Side-chain changes in a nanobody directed at a HIT domain-containing protein

The surface that the nanobody covers on this HIT domain-containing protein is built from strands and the loops around them, with a small contribution from a helix. It offers hydrophobic side chains to pack against, interspersed with charged residues, histidines and backbone groups available for hydrogen bonding. Every statement about binding here derives from a predicted interface, so structures and outcomes alike are computed rather than measured.

The target sequence is: MCLSERSDSDAFGIRIYSSKNVDAVLQRADIQRGYTLVIWRGRHVNEPFELTDAEYSEYWRDVLKVAKTLAGYYRPLKMNYETLGNSLPHLHTHLVPRYVEDPAPGRPFPLLPQSGSEPKISDDQLQADANALQQAFRELQ

The starting nanobody sequence is: QVQLVESGGGLVQVGGSLRLSCVVSGSVKGLLYIGWYRQAPGKRREMVADIFLLDFTNYAGSVKGRFTISRDNAKKTSYLQMNNVKPEDTGVYYCRLAGQGDYWGQGTQVTVSS

Residues are numbered sequentially along each chain, without an antibody numbering scheme. In the starting model, CDR1 places L32 against target F12, and Y33 against target L88 and P89. In CDR2, F52 meets target I39, L53 lies on target F12, V25 and I39, and F56 rests on target R41 and H90. Binder L54 spans target D8, S9, D10, R15 and V25, with a backbone hydrogen bond to D10. In CDR3, R96 and A98 contact target P89, while G99 forms a backbone-to-backbone hydrogen bond with target S87. Framework residue M47 touches target H44. Each variant is made from, and compared with, the best design so far, called the baseline.

For L53A, the computed result is essentially unaltered binding to the target. The leucine packs against target F12, V25 and I39, whereas alanine only grazes D10 and I39. The contacts do not explain why losing this packing costs so little. The starting design remains the baseline.

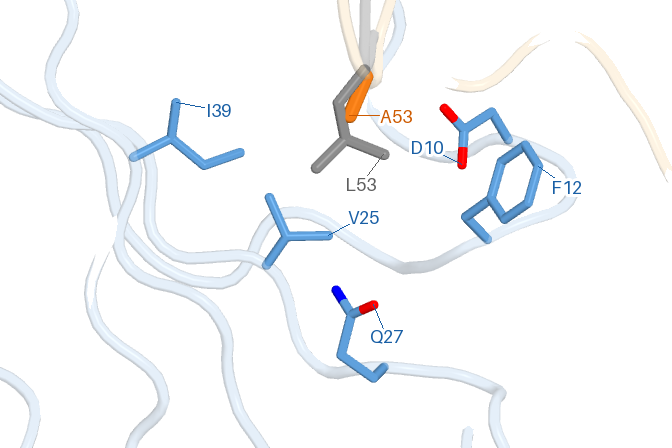
L53A beside target D10, F12, V25 and I39, with the old side chain in gray, the new one in orange and target residues in blue. In every panel, a dashed line is a polar contact in that particular model; the discussion ignores those that don't recur across predictions.

Y33G is predicted to make the nanobody bind the target worse. The tyrosine lies against target L88 and P89, and with glycine the model finds no reliable pose. An aromatic ring offers a broad face to leucine and proline, so its removal plausibly deprives this target loop of a packing partner. The change is dropped.

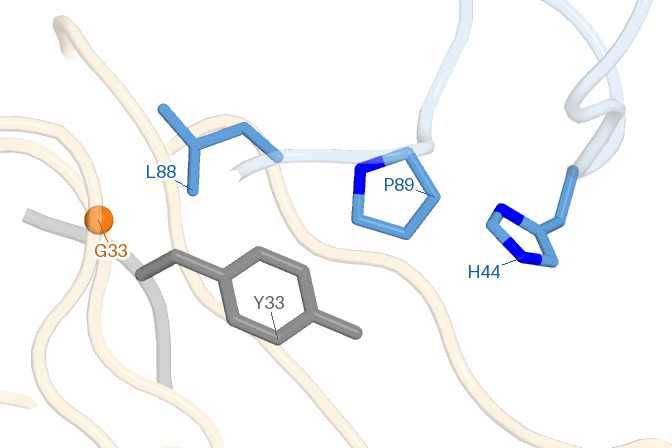
Y33G with target H44, L88 and P89.

Under G99H, the modelled affinity moves downward. Glycine bonds through its backbone to that of target S87, while the histidine variant cannot be placed with confidence. A side chain here may crowd the interface or disfavor a conformation open to glycine, although neither idea can be checked without a dependable structure. G99 stays.

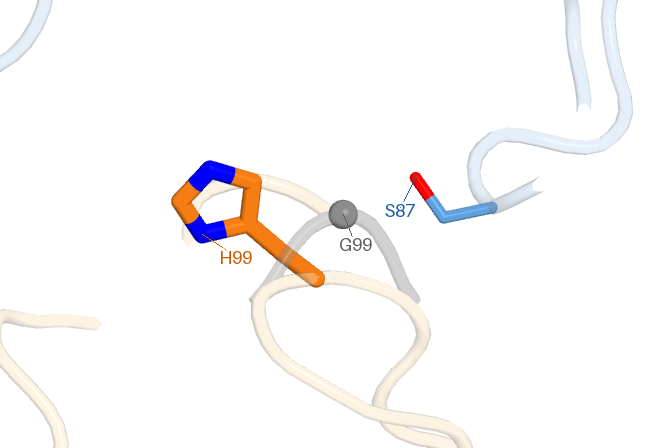
G99H next to target S87.

With L31I and F56L together, the calculation gives tighter binding. Binder residue 31 only brushes target F12 before and after. Residue 56 changes partners, leaving target R41 and H90 for D23 and I39, the latter a natural match for an aliphatic side chain. Elsewhere, binder N58 gains packing on target H44, while L54 loses target D8, and R96 and A98 lose target P89. The contacts change more at position 56, but neither change is tested alone, so the credit belongs to the pair. Both enter the baseline.

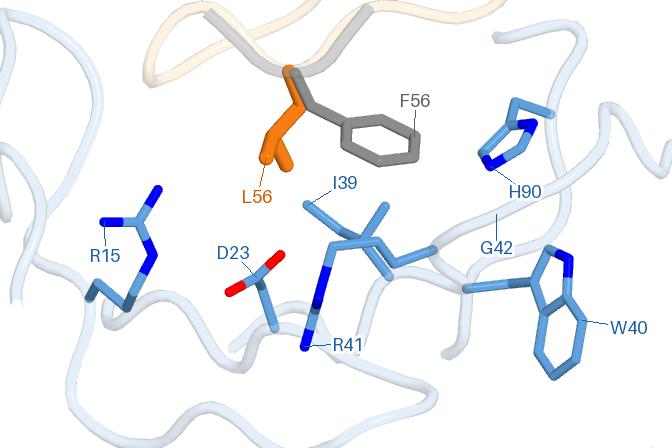
F56L among target D23, I39, R41 and H90.

Combining Y33V with L53I is expected to make the nanobody bind far worse. In the baseline, Y33 covers target L88 and P89, and L53 covers target F12, V25 and I39; the variant has no trustworthy pose. Both new side chains branch close to the backbone and may fit these surfaces poorly. The loss agrees with the earlier result for Y33G, but it cannot be divided between the two changes. Neither is kept.

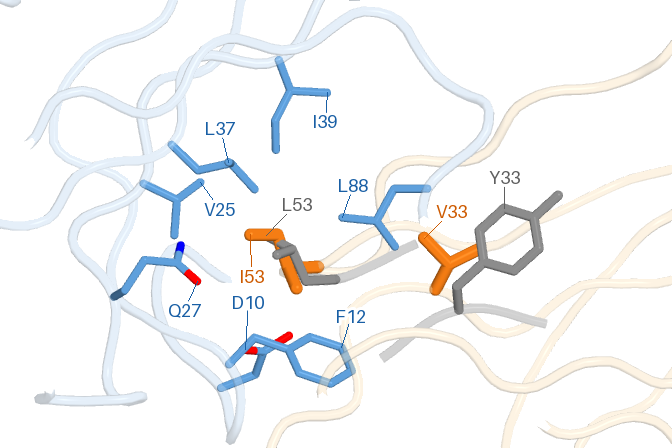
Y33V and L53I with target F12, V25, I39 and L88.

Under F52L, predicted affinity rises. The phenylalanine contacts target I39 and L88 in this baseline, and the leucine contacts L88 and H90. Binder N58 also gains a hydrogen bond to the backbone of target G42, and R96 and A98 return to target P89. A smaller side chain that is still hydrophobic may let the surrounding residues settle more closely against the target loops. F52L joins L31I and F56L in the baseline.

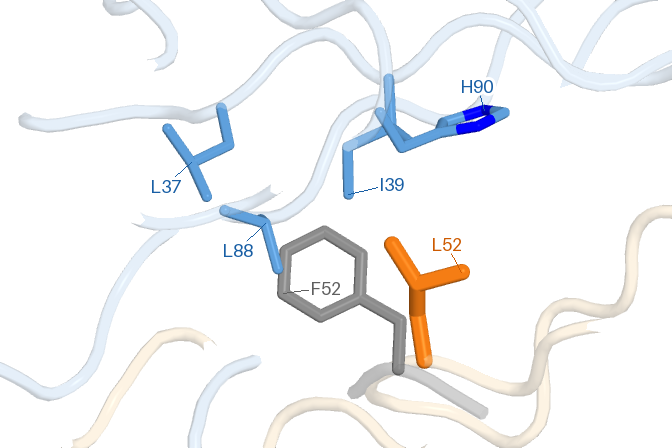
F52L near target I39, L88 and H90.

The computed effect of N58H is tighter binding. Asparagine bonds to the backbone of target G42 and packs against H44 and H90. Histidine keeps that packing, bonds instead to the backbone of target W40, and adds contact with R41 and a hydrogen bond to H90. Its ring combines a flat surface with polar nitrogens, which plausibly suits this polar stretch of the target. Meanwhile binder L54 regains target D8, L52 loses target L88 and H90, and L53 loses target I39, so the gain accompanies a wider adjustment. N58H is carried forward.

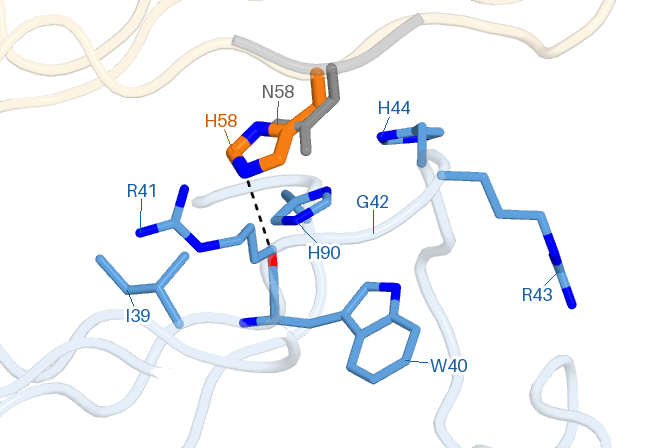
N58H with target W40, R41, G42, H44 and H90.

On this baseline, L53A is predicted to make the nanobody bind worse. Leucine touches both target F12 and V25, whereas alanine reaches only F12. Lost hydrophobic contact with V25 is a reasonable explanation, but only in this setting, because the same change is about neutral in the starting design. The value of a side chain evidently depends on the design around it. L53 is retained.

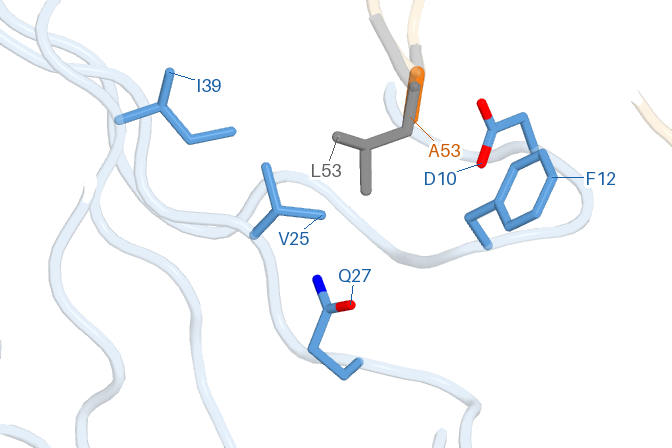
L53A facing target F12, V25 and I39.

With G99M, the expected affinity falls. The backbone hydrogen bond to target S87 survives, and methionine adds packing against target L88. Binder L52 also gains contact with L88, while binder L32 loses it. The new side chain may therefore disturb an existing arrangement around that leucine. Together with G99H, this suggests that the position favors glycine even when a larger residue can make an extra contact. The baseline is unchanged.

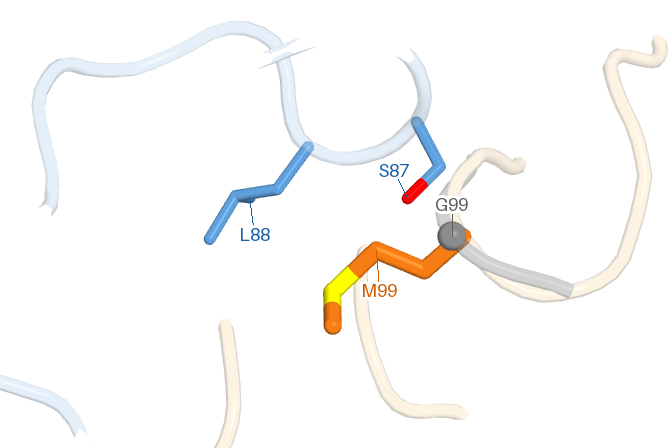
G99M beside target S87 and L88.

For R96Y, the calculation indicates weaker binding. Arginine packs against target P89, which tyrosine scarcely reaches. Binder A98 also loses P89, G99 loses its hydrogen bond to target S87, and L54 loses target D8, although L52 gains target L88. A rigid ring seems a poor substitute for the long, flexible arginine in holding CDR3 against this loop. The change is set aside.

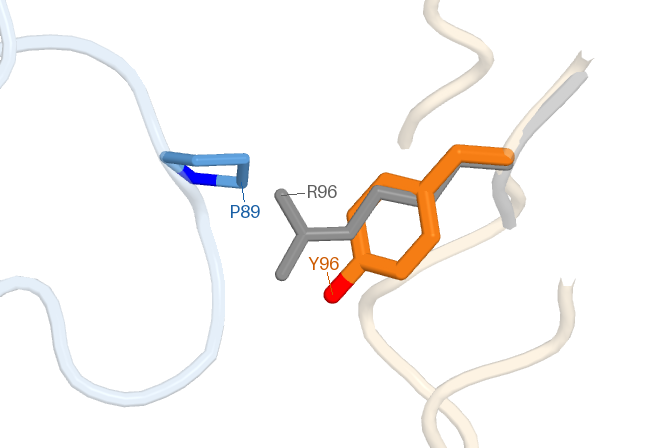
R96Y next to target P89.

Together, I34V and L53A make the nanobody bind worse in the model. Binder residue 34 has no persistent target contact as either isoleucine or valine. Alanine at 53 again keeps target F12 and gives up V25. Since L53A alone is unfavorable on the same baseline, it is sufficient to account for the result. Neither change is adopted.

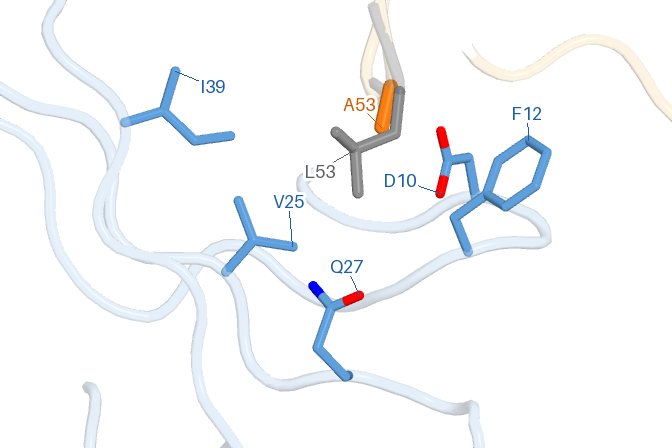
L53A with target D10, F12, V25 and I39.

Under D50I, predicted affinity declines. Aspartate lies at the edge of contact with target H44, P89 and H90, and isoleucine is similarly marginal to L88 and H90. The larger differences lie elsewhere. Binder H58 loses its hydrogen bond to the backbone of target W40, and binder Y59 loses a backbone bond that it makes with target H44 in the baseline. Binder I31 replaces L32 on target F12, and Y33 and R96 gain bonds to the backbone of target S87. A branched hydrophobic residue near the target histidines may unsettle CDR2 by more than these gains repay. D50 stays.

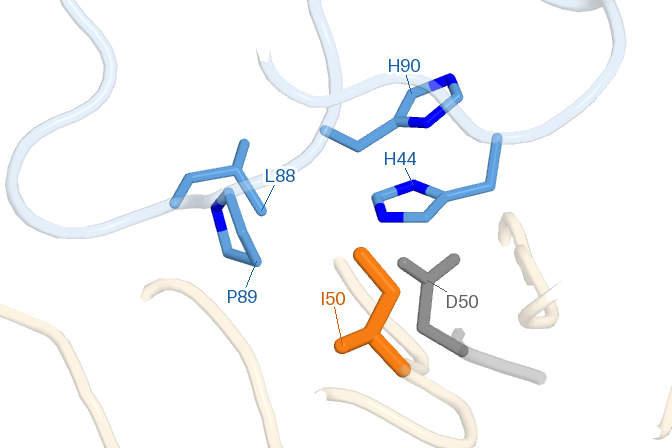
D50I among target H44, L88, P89 and H90.

Computed binding for Y59G is about the same as for the baseline. The hydrogen bond between this residue and target H44 joins backbone to backbone, and glycine preserves it. The tyrosine ring thus appears to contribute little to the interface. With no gain from the change, the baseline keeps Y59.

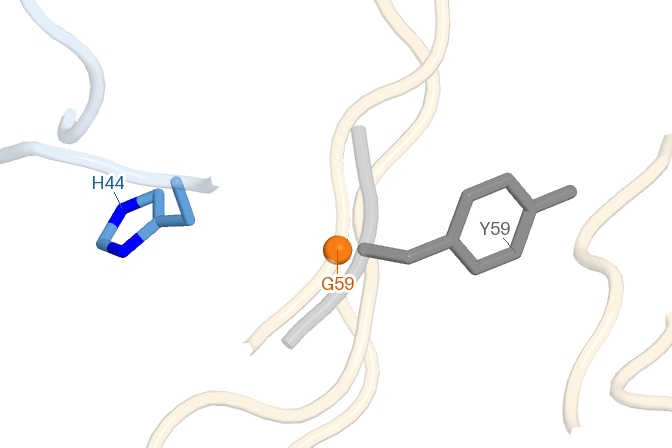
Y59G beside target H44.

Y33G combined with I34V is predicted to make the nanobody bind far worse. Packing of residue 33 against target L88 and P89 dwindles to a glancing contact with L88, residue 34 still has no stable partner on the target, and the nanobody shifts its position. Binder L32 loses target F12, H58 loses target R41, and Y59 loses its backbone bond to target H44. New contacts from binder I31 to target F12, L52 to target L88, and R96 to the backbone of target N86 do not compensate. Given the other variants at position 33, the tyrosine probably helps to seat the whole nanobody. The pair is discarded.

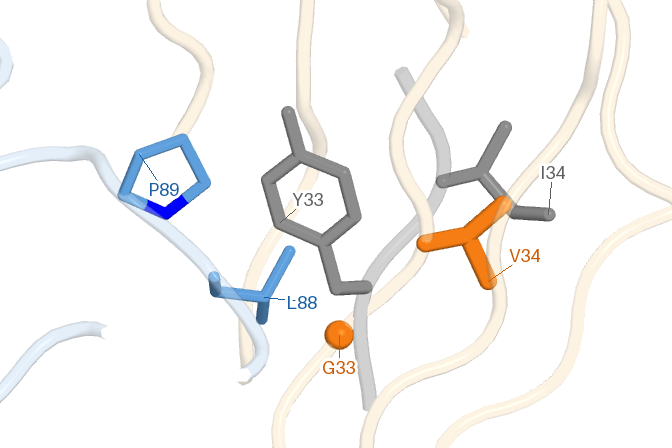
Y33G and I34V with target L88 and P89.

Under I34V alone, the modelled affinity hardly moves. Neither side chain makes lasting contact with the target. This points to L53A and Y33G as the main causes of the losses in the pairs containing I34V, although an interaction between the changes is not excluded. The baseline retains I34.

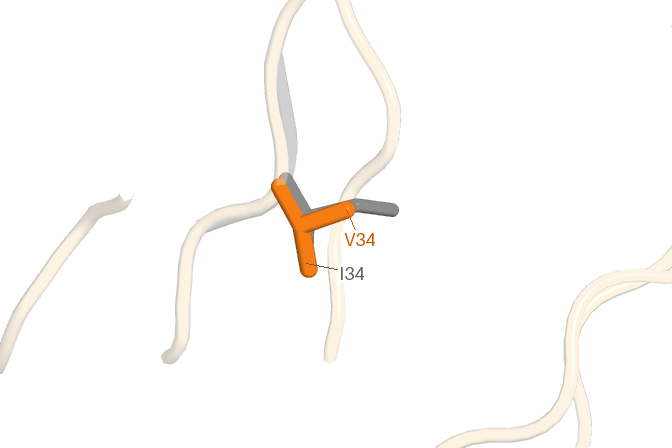
I34V, with no target residue near enough to be drawn.

For H58S, the prediction is roughly unaltered binding. Serine gives up the hydrogen bonds to target W40 and H90 and the packing on R41 and H90, but keeps contact with target H44 and forms a hydrogen bond to it. Binder D50 now bonds to and packs against target H90, which binder L52 also contacts. These neighbours appear to make up for the missing ring, so the particular contacts of histidine are not the only way to satisfy this region. H58 remains in the baseline.

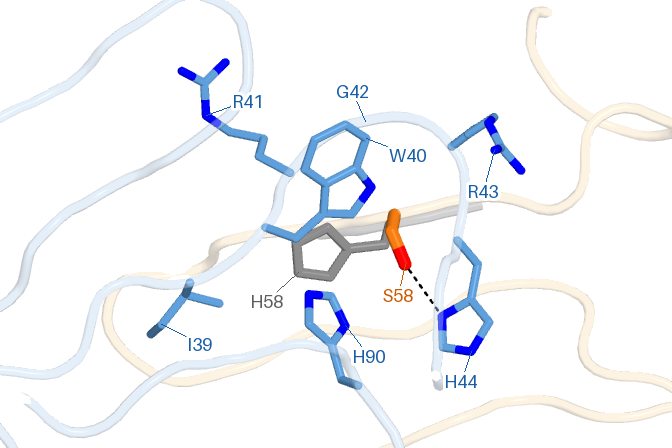
H58S with target W40, R41, H44 and H90.

L56W is expected to make the nanobody bind far worse. Leucine rests against target D23, and with tryptophan no reliable pose emerges. The bulky indole may not fit the available space. That inference is consistent with the earlier gain from the pair that replaces phenylalanine with leucine here, but there are no new contacts to confirm it. The change is not kept.

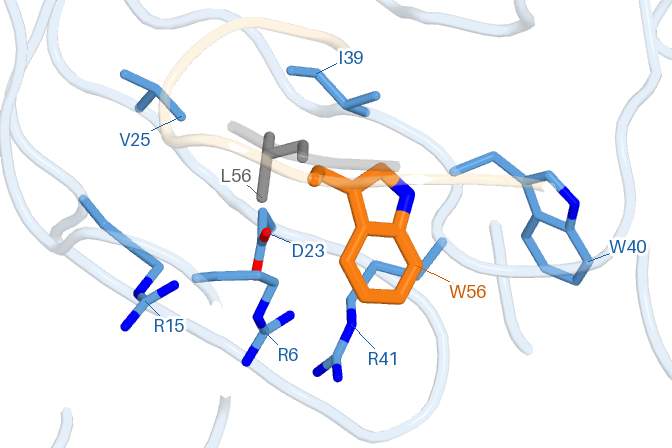
L56W among target R15, D23, V25, I39 and R41.

The best design overall carries L31I, F52L, F56L and N58H. It is predicted to bind far better than the starting nanobody, and its interface is modelled with confidence.

Its sequence is: QVQLVESGGGLVQVGGSLRLSCVVSGSVKGILYIGWYRQAPGKRREMVADILLLDLTHYAGSVKGRFTISRDNAKKTSYLQMNNVKPEDTGVYYCRLAGQGDYWGQGTQVTVSS

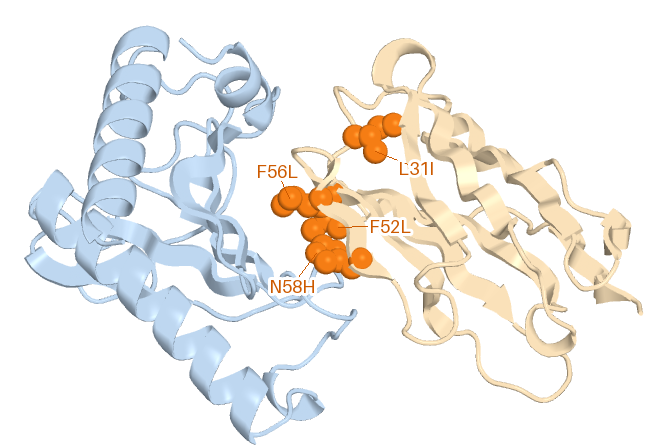
The whole final complex, with the target in pale blue, the binder in pale orange and the side chains that differ from the start as orange spheres.

The predictions favor a binder that holds the target loop from S87 to P89 while covering the hydrophobic surface at F12 and V25. On the loop, they prefer the aromatic Y33, the flexible R96 alongside A98, and glycine at 99, bonded through its backbone to target S87. On the hydrophobic surface, they prefer leucine to alanine at 53 once the other changes are in place. Binder L32 and L54 extend this coverage and M47 meets target H44, although these residues, like A98, are never varied.

Elsewhere in CDR2, the predictions favor moderate size: leucine over phenylalanine at 52, and leucine at 56, whose advantage over phenylalanine is seen only together with L31I. Near target H44 and H90 they favor polar side chains, with aspartate at 50 and either histidine or serine at 58. Position 59 appears to act through its backbone, and position 34 tolerates valine. The changes to avoid, by these predictions, are removing the ring at 33, adding bulk at 99, and placing tryptophan at 56, tyrosine at 96 or isoleucine at 50.